# A helical minibinder against a bacterial DUF1842 protein

A phenylalanine on a loop is the landmark of this site on a bacterial DUF1842 domain-containing protein. Beside it run strands rich in small residues such as alanine, glycine and serine. The binder is a helical miniprotein of 64 residues. Every structure and every effect on binding described here comes from computation, and none has been measured.

Target sequence: MSNESLYLVKLQFKSSVVGGGSMEIQLAVDPVTGSLNGRANGSIQEGTQHSPHFTSSASGHMHATGFNGVTKVGAVTGQAVVSFPPPAIGSYQSPFTASFGVDNEYNGKGSFSVGDNTYQCEVSLID

Starting binder sequence: MSEYAKEYIKALRRMVGKNALEISGLLLEELVKENPDALEIYRRARKEWGNKPAVVDALEEALN

Computed backbone of the complex, before any changes:
Amino acid sequence: MSNESLYLVKLQFKSSVVGGGSMEIQLAVDPVTGSLNGRANGSIQEGTQHSPHFTSSASGHMHATGFNGVTKVGAVTGQAVVSFPPPAIGSYQSPFTASFGVDNEYNGKGSFSVGDNTYQCEVSLID
Amino acid sequence: MSEYAKEYIKALRRMVGKNALEISGLLLEELVKENPDALEIYRRARKEWGNKPAVVDALEEALN
């Protein structure tokens, strides 16, 4: 193979607490630079009947570490659109950030924030 | 500074902006496996500097 190609990873971030959040994030990874670009979607304030949902752009970088357990760290930012399920009307924009520390199989821990809501999560790869 | 402490600080300095603070916590467990004193060093740096970027500088100094 003479070409370096972007590849896709899809990660799940799930918080373990009531009133938490979860998301799926799909990232195109540039294997040469570590550049990350993609989109996230998820929910916040979970455990309510009508928890808000969001979608967001995501861009940032991933880097290898020298550790045996957490071998990759990455971080992305973007702009989320937050919406409420019916009967509520409307949406609003908020800053989105996420960070993760994972092993070579993309299992580990991370966090994401939508506006003032921050969620500590377990991270895993989704096929 | 040990090789693991060097890797820890290197990883933190690659992160843009406020994400270094989140990464400092995510990698702490790895560092503590090789340097148990790292936990108290981390706690002191966070107590003094809170969420400020200077936490990374304080960690580097204390781990030196």
């Amino acid at each position: 193979m003479s070409n370096e190609s972007l590849y896709l990873v899809k990660l799940q971030f799930k918080s373990s607490v009531v009133g938490g959040g979860s998301m799926e994030i799909q990232l195109a990874v540039d294997p040469v630079t570590g550049s990350l670009n993609g989109r996230a979607n998820g929910s916040i304030q979970e455990g309510t009947q009508h928890s808000p949902h969001f979608t967001s752009s995501a861009s940032g970088h991933m880097h290898a570490t020298g550790f045996n357990g957490v071998t990759k760290v990455g971080a992305v930012t973007g702009q989320a659109v937050v919406s409420f399920p019916p009967p509520a009307i409307g949406s609003y924009q908020s800053p989105f950030t996420a960070s993760f520390g994972v092993d070579n199989e993309y299992n580990g821990k991370g966090s994401f924030s939508v506006g003032d809501n921050t969620y500590q999560c377990e991270v895993s790869l989704i096929d | 500074m040990s090789e693991y402490a060097k890797e820890y600080i290197k990883a933190l300095r690659r992160m843009v902006g406020k994400n270094a603070l989140e990464i400092s916590g995510l990698l702490l467990e790895e560092l503590v496996k090789e340097n148990p004193d790292a936990l108290e060093i981390y706690r002191r740096a966070r107590k003094e500097w809170g969420n400020k970027p200077a936490v990374v500088d304080a960690l580097e100094e204390a781990l030196n």

At the start, the binder's first two helices both meet that phenylalanine, target Phe67, and the second also lies across the strands. Each variant is compared with the reference, the best design up to that point.

## The two helices facing the target

The first variant has asparagine in place of Glu7 and histidine in place of Arg14, and it ranks lower than the starting design. In the reference, these first-helix residues rest against target Phe67 and His63, respectively. Shorter side chains may fall short of those partners, but the variant has no reliable pose in which to check.

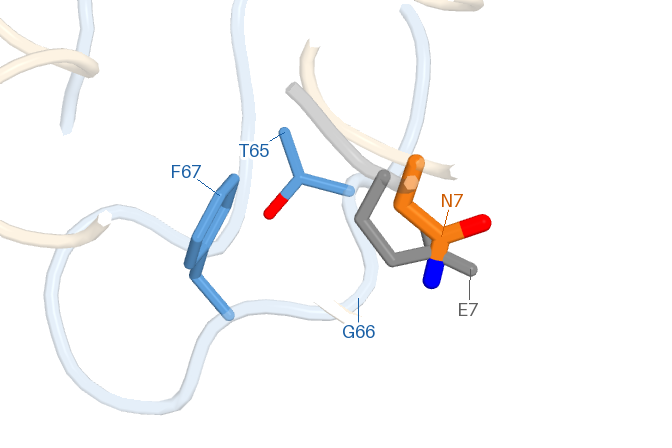
Asparagine in place of binder Glu7, overlaid on the reference pose, with the old side chain gray, the new one orange and target Thr65, Gly66 and Phe67 blue. Each close-up shows one of several predicted models, with close polar atoms joined by dashes; the description keeps to bonds found in a majority of the models.

On the second helix, tryptophan in place of Leu26 with phenylalanine in place of Leu27 underperforms in silico. Leu26 normally meets target Phe100 and Lys109, while Leu27 sits among target Phe67, Val70 and Val73. The rings may be too bulky here, though their placement is uncertain.

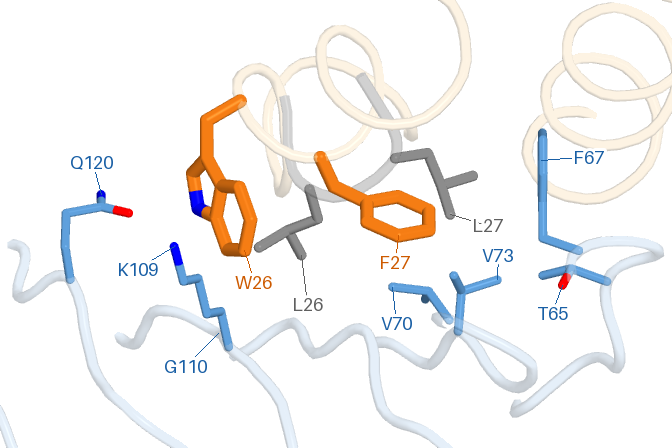
Tryptophan and phenylalanine in place of binder Leu26 and Leu27, overlaid on the reference pose near target Phe67, Val70, Val73 and Lys109.

Computed binding also goes down with threonine in place of Arg14 and methionine in place of Leu27. The changes affect the contacts with target His63 and the hydrophobic patch around target Val73, and no dependable pose emerges. Threonine suits helices poorly and methionine is more flexible than leucine, so either could contribute.

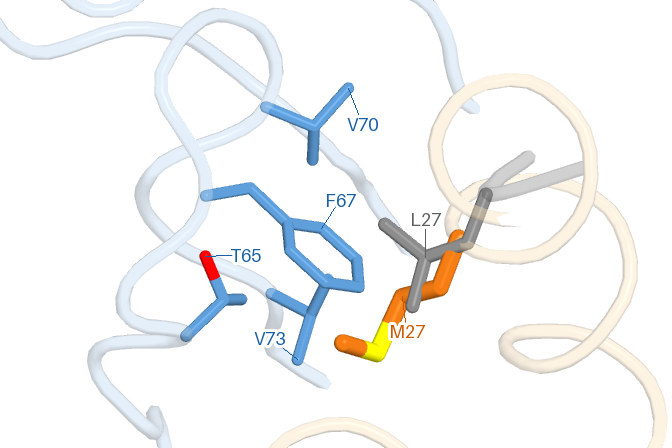
Methionine in place of binder Leu27, with target Thr65, Phe67, Val70 and Val73.

Glutamate in place of Tyr4 together with isoleucine in place of Met15 ranks worse. In the reference, Tyr4 leans on target Phe67, and Met15, in the loop between the helices, lies against target His63 and Gly74. The variant gives up both a ring and a slender, adaptable chain, and its own contacts remain unresolved.

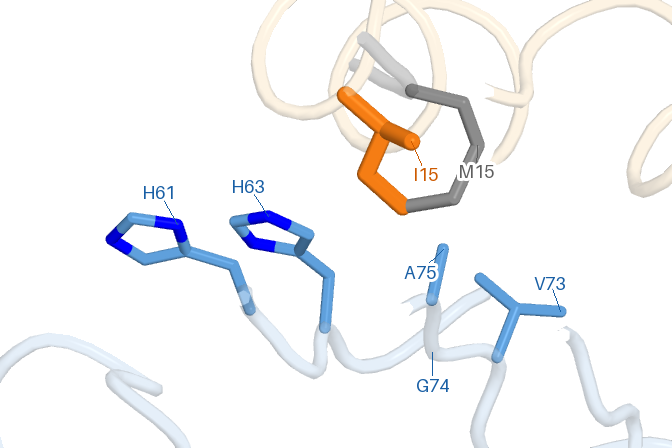
Isoleucine in place of binder Met15, near target His63, Gly74 and Ala75.

Tyrosine in place of Arg14, paired with arginine in place of Leu26, is predicted to diminish binding. A rigid ring replaces the flexible chain beside target His63, and a positive charge replaces the leucine beside target Lys109. Repulsion from that lysine is plausible, but without a trustworthy pose it remains conjecture.

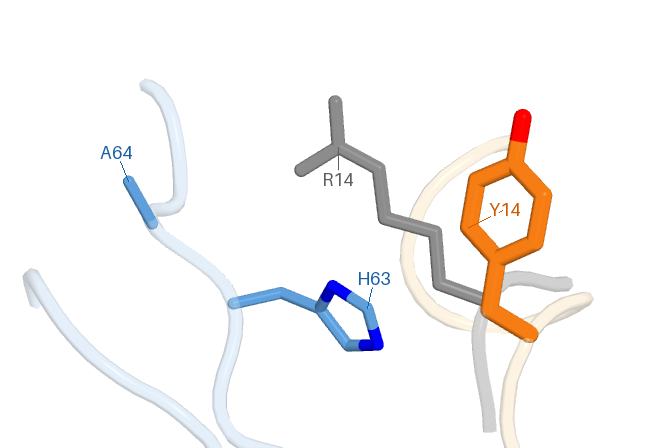
Tyrosine in place of binder Arg14, overlaid on the reference pose beside target His63 and Ala64.

With arginine in place of Tyr8 and leucine in place of Glu22, the design ranks lower. Tyr8 offers an aromatic surface to target Phe67, and Glu22 makes a hydrogen bond to target Ser111 that a leucine side chain cannot. The variant cannot be placed with confidence, so which change matters is unclear.

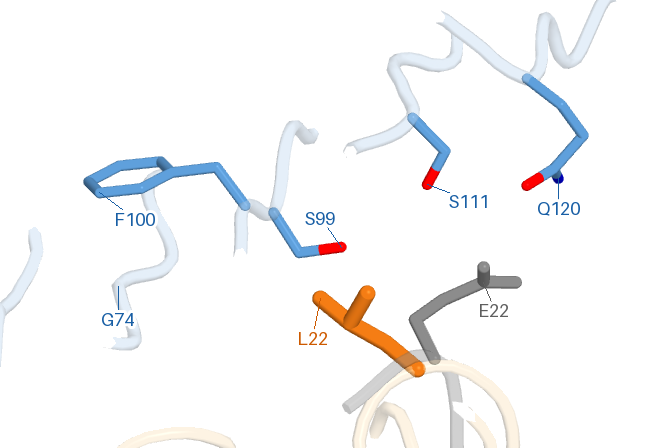
Leucine in place of binder Glu22, overlaid on the reference pose near target Ser99, Phe100 and Ser111.

Serine in place of Asn19 plus phenylalanine in place of Leu27 underperforms in silico. Serine may be too short to keep the asparagine's contact with target Ala75, and the ring may crowd the leucine's spot by target Val70 and Val73. The modelled complex is too uncertain to test either idea.

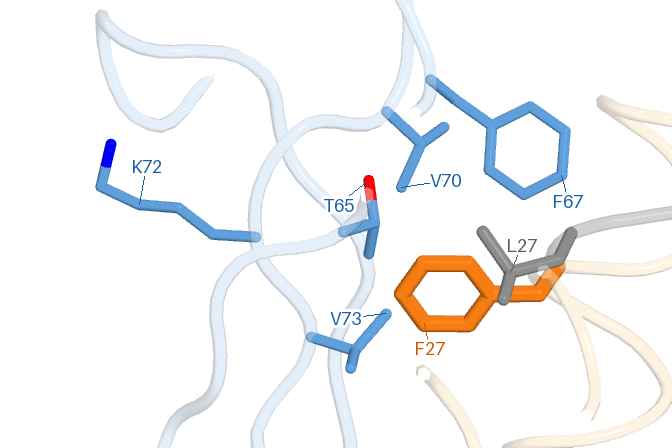
Phenylalanine in place of binder Leu27, overlaid on the reference pose among target Phe67, Val70 and Val73.

## Along the target's Phe67 loop and its neighbouring strands

Isoleucine in place of Leu26 and asparagine in place of Glu30 together rank worse. In the reference, Glu30 lies along target Phe67, Gly69 and Val70 and hydrogen-bonds to the Val70 backbone. Asparagine has less reach, and isoleucine presents a different shape to target Phe100 and Lys109, although no clear pose shows the consequences.

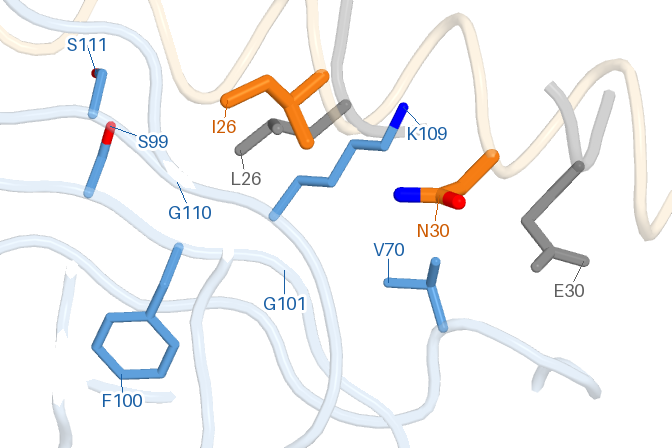
Isoleucine and asparagine in place of binder Leu26 and Glu30, with target Val70, Phe100 and Lys109.

Histidine in place of Glu7 with leucine in place of Arg14 leaves the ranking about level. Position 7 trades target Phe67 for a hydrogen bond to His63 and contact with Thr65. Position 14 moves from target His63 to His61, Met62 and Val73, while binder Ile23 picks up target Ser99 and Phe100. Gains and losses seem to cancel, and the starting design remains the reference.

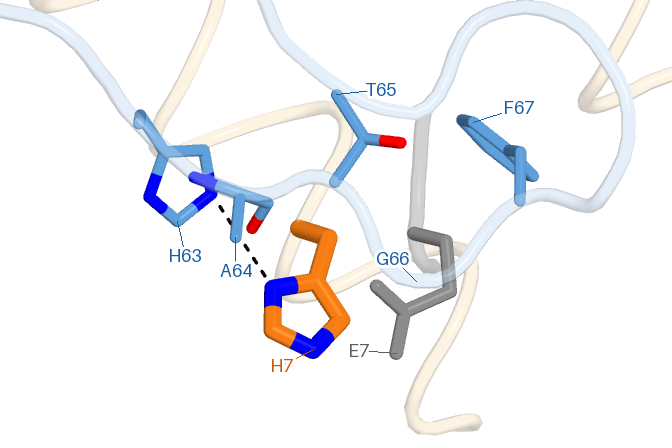
Histidine in place of binder Glu7, with target His63, Thr65 and Phe67.

Asparagine in place of Ala11 alongside tryptophan in place of Glu30 sends computed binding down. Ala11 has no consistent partner on the target, whereas Glu30 holds the backbone of target Val70. A large indole may be unable to reproduce that hydrogen bond, but the new arrangement is undetermined.

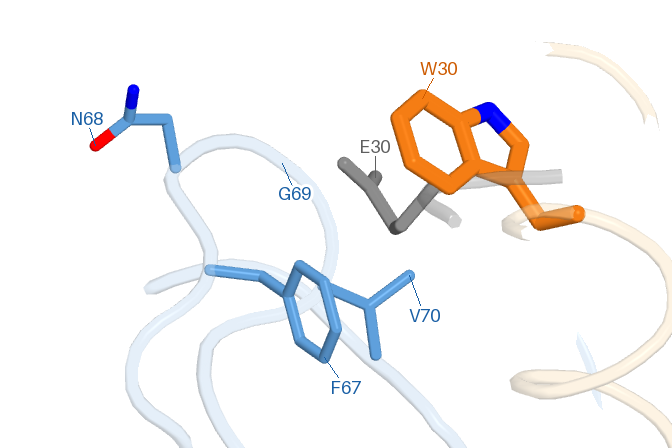
Tryptophan in place of binder Glu30, overlaid on the reference pose along the target loop from Phe67 to Val70.

Leucine in place of Ala5 combined with phenylalanine in place of Glu22 ranks far higher. Where Glu22 hydrogen-bonds to target Ser111, Phe22 spreads over Ser99, Phe100, Lys109, Gly110 and Ser111. A flat ring plausibly suits the shallow surface that glycine and serine leave on a strand. Position 5, previously without a steady contact, only grazes target His63, Ala64 and Thr65.

The whole binder also shifts. Tyr8 gains target His63 and Val73, and Met15 gains target Ala75, while binder Tyr4, Arg14 and Leu26 leave target Phe67, His63 and Phe100, respectively. The contacts point toward Phe22, but neither change is tested alone. Both carry forward in the new reference.

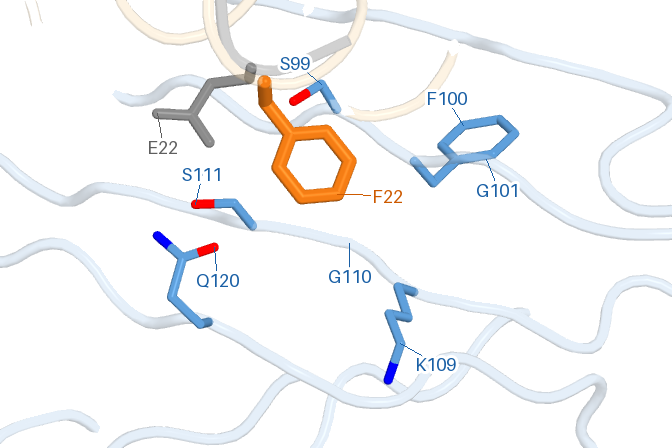
Phenylalanine in place of binder Glu22, with target Ser99, Phe100, Lys109, Gly110 and Ser111.

## The strand carrying target Val73 and Ala75

Valine in place of Met15 with serine in place of Asn19 ranks far below this reference. Both original residues touch target Ala75, and Asn19 also meets target Ser99 and hydrogen-bonds to the backbones of Val76 and Ala98. An amide can donate and accept hydrogen bonds across a gap that serine may not span. The variant lacks a credible pose, however, and the shorter valine could also be responsible.

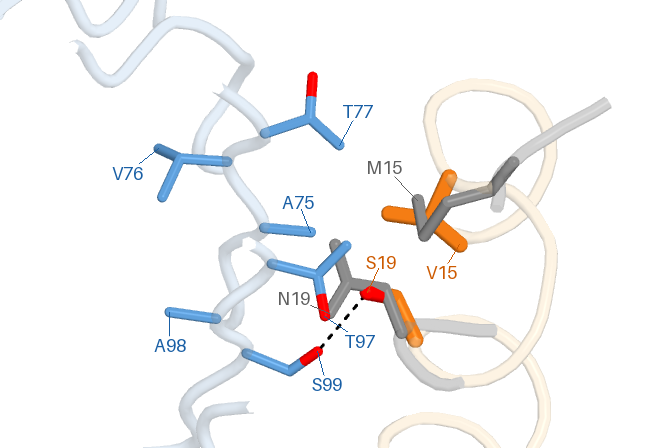
Valine and serine in place of binder Met15 and Asn19, near target Ala75, Val76, Ala98 and Ser99.

Glutamate in place of Tyr4 with valine in place of Tyr8 is predicted to boost binding greatly. Glu4 keeps the hydrogen bond that Tyr4 makes to the target's Gly66 backbone in the reference, and rests on Ala64 instead of Thr65. Val8 retains target Val73 but releases His63, which binder Ala11 now touches. Binder Leu26 gains contact with target Lys109, and binder Leu27 exchanges target Thr65 for Val70.

Removing the large rings may let the helices settle more comfortably, and the pair is carried forward as the reference. Glu4 also appears in an earlier, lower-ranking variant, a reminder that a pair's result is no verdict on either member.

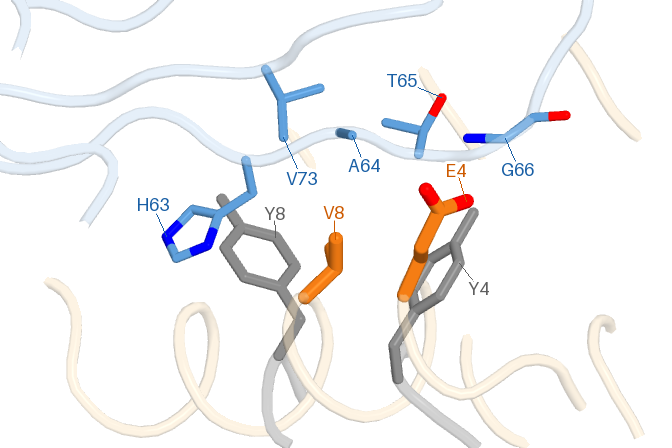
Glutamate and valine in place of binder Tyr4 and Tyr8, with target His63, Ala64, Gly66 and Val73.

## The rim around target Phe67

Computed binding drops sharply with aspartate in place of Glu30 and histidine in place of Leu63, on the binder's fourth helix. Asp30 still touches target Phe67 and Val70, and adds a hydrogen bond to the Val70 backbone that the current reference lacks. The new histidine only skims Phe67, which the leucine presses against, so lost hydrophobic cover may be the cost. Elsewhere, binder Lys18 switches its hydrogen bond from target Gly115 to Ser113, and binder Leu5 and Phe22 lose target Thr65 and Phe100, respectively.

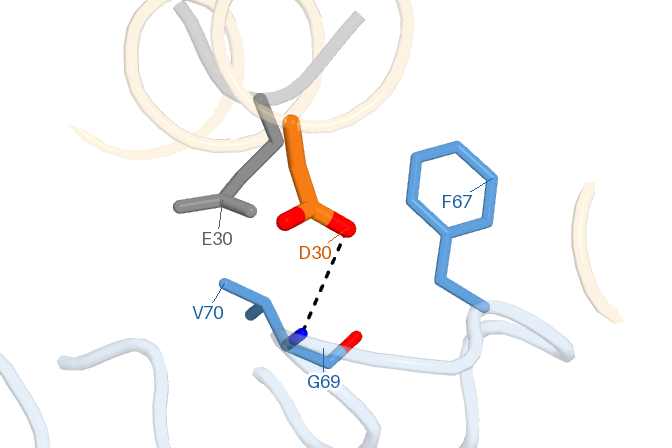
Aspartate in place of binder Glu30, with target Phe67, Gly69 and Val70.

A variant with leucine in place of Met15 and glycine in place of Leu31 ranks far worse. Leu15 preserves the contact with target Ala75, but Gly31 all but loses the leucine's hold on target Phe67. Binder Leu26 and Leu27 both leave target Val70, and new contacts with the target loop from binder Glu4, Glu30 and Glu34 do not appear to compensate. Glycine removes nonpolar surface and tends to loosen helices, which could explain the fall.

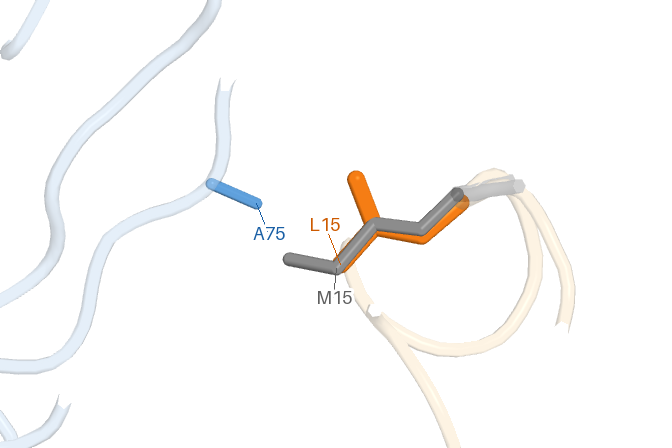
Leucine in place of binder Met15, beside target Ala75.

Aspartate in place of both Glu4 and Asn35 leaves computed binding essentially unchanged. Asp4 stays on target Ala64 without the hydrogen bond to Gly66, and binder Leu27 loses target Val70. Position 35, in a binder loop, has no lasting contact in either form. The Gly66 bond therefore looks dispensable here, and neither change is kept.

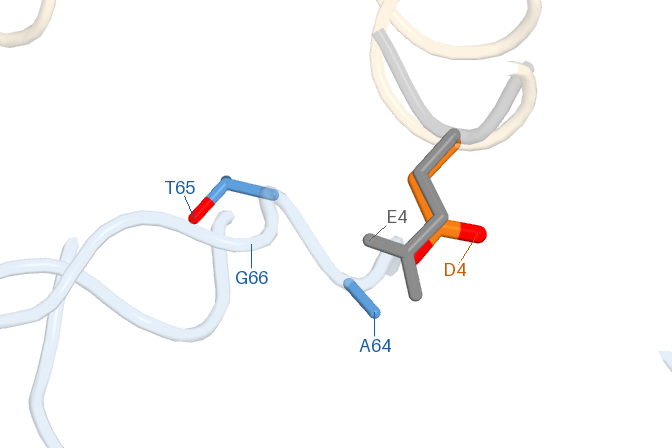
Aspartate in place of binder Glu4, with target Ala64, Thr65 and Gly66.

Phenylalanine in place of Leu31 with arginine in place of Leu63 underperforms by a wide margin in silico. Both leucines contact target Phe67; Phe31 continues to, but Arg63 finds no stable partner. Binder Glu4 gains target Thr65 and Gly66, and binder Lys18 hydrogen-bonds to target Thr118, while binder Leu5, Val16 and Lys18 lose their packing against target Thr65, Thr77 and Ser113, respectively. As with histidine, a polar residue at binder position 63 may leave Phe67 poorly covered.

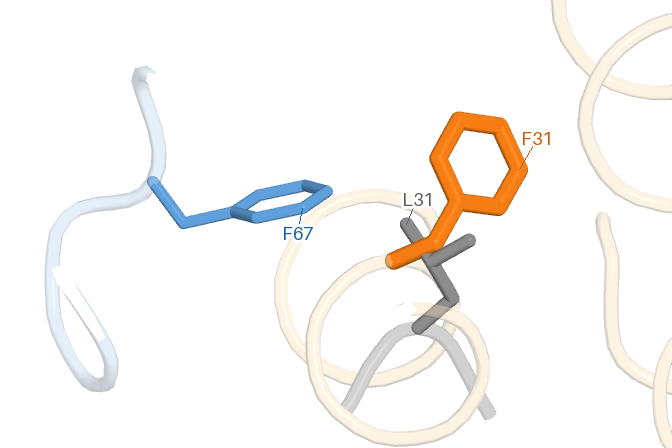
Phenylalanine in place of binder Leu31, beside target Phe67.

## The strand face around target Ser99

Tyrosine in place of Phe22 and tryptophan in place of Ile23 rank far lower. In the reference, Phe22 lies across the strands, with Ile23 beside it on target Val73 and Ser99. An added hydroxyl and a much larger neighbour may overfill this space, though the prediction settles on no convincing pose.

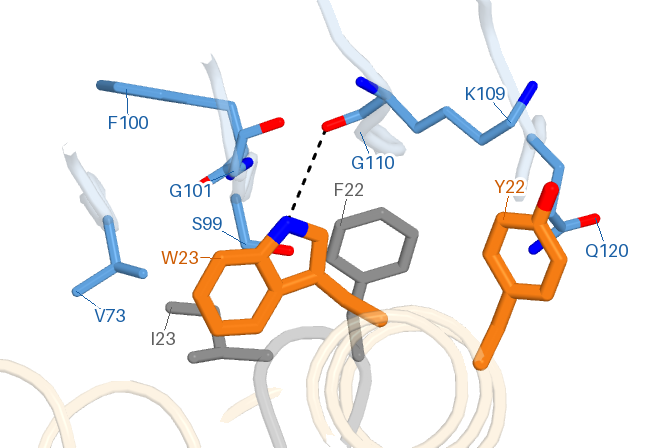
Tyrosine and tryptophan in place of binder Phe22 and Ile23, near target Val73, Ser99, Phe100 and Gly110.

Isoleucine in place of Phe22 with arginine in place of Leu26 is predicted to diminish binding severely. The ring over target Gly110 disappears, and a positive charge replaces a leucine that touches target Val70, Gly101 and Lys109. Poorer coverage and charge repulsion are reasonable guesses, but the new contacts cannot be assigned.

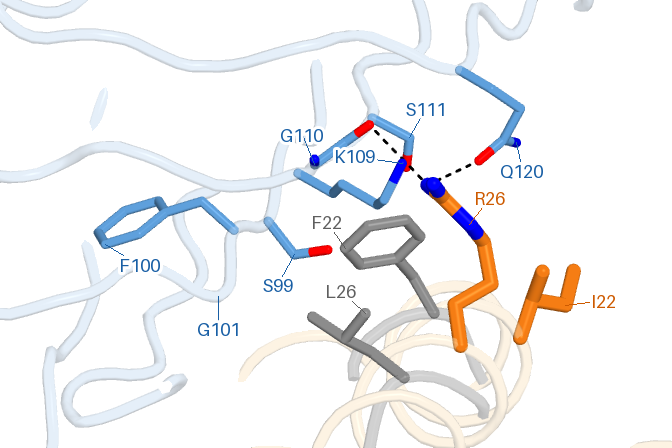
Isoleucine and arginine in place of binder Phe22 and Leu26, with target Ser99, Gly101, Lys109 and Gly110.

## The interface as a whole

The highest-ranked design has glutamate in place of Tyr4, leucine in place of Ala5, valine in place of Tyr8 and phenylalanine in place of Glu22. It far outperforms the start in silico, and its interface is predicted with confidence.

Final binder sequence: MSEELKEVIKALRRMVGKNALFISGLLLEELVKENPDALEIYRRARKEWGNKPAVVDALEEALN

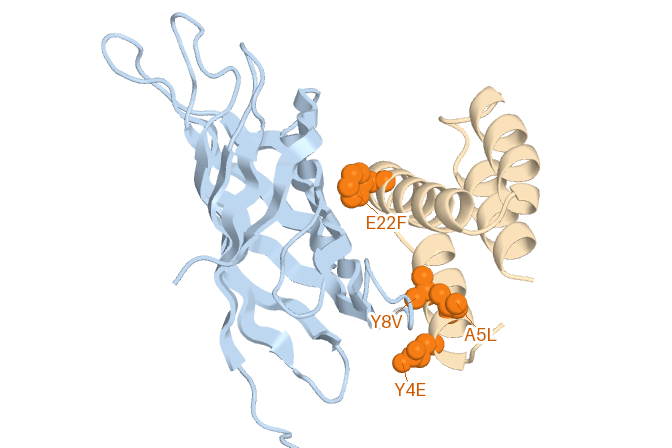
The final complex, with the target pale blue, the binder pale orange and the side chains that differ from the start as orange spheres.

Because every variant changes a pair of residues, preferences at single positions are inferences. On the target's strands, the predictions favor phenylalanine at binder position 22, moderately sized aliphatic residues at 23 and 26, and asparagine at 19 to bridge the backbones of target Val76 and Ala98, with binder Met15 nearby on Ala75. Around target Phe67, they favor leucines at binder positions 27, 31 and 63, with Glu30 alongside. On the first helix, they favor leucine at 5 and a compact valine at 8, with either glutamate or aspartate at 4.

The predictions disfavor variants that put polar residues or glycine in place of the leucines around target Phe67, large rings at binder positions 23, 26 or 27, arginine beside target Lys109, or serine at binder position 19. Overall, they favor closely fitted nonpolar side chains over the loop and strands, anchored by an amide that reaches the target's backbone.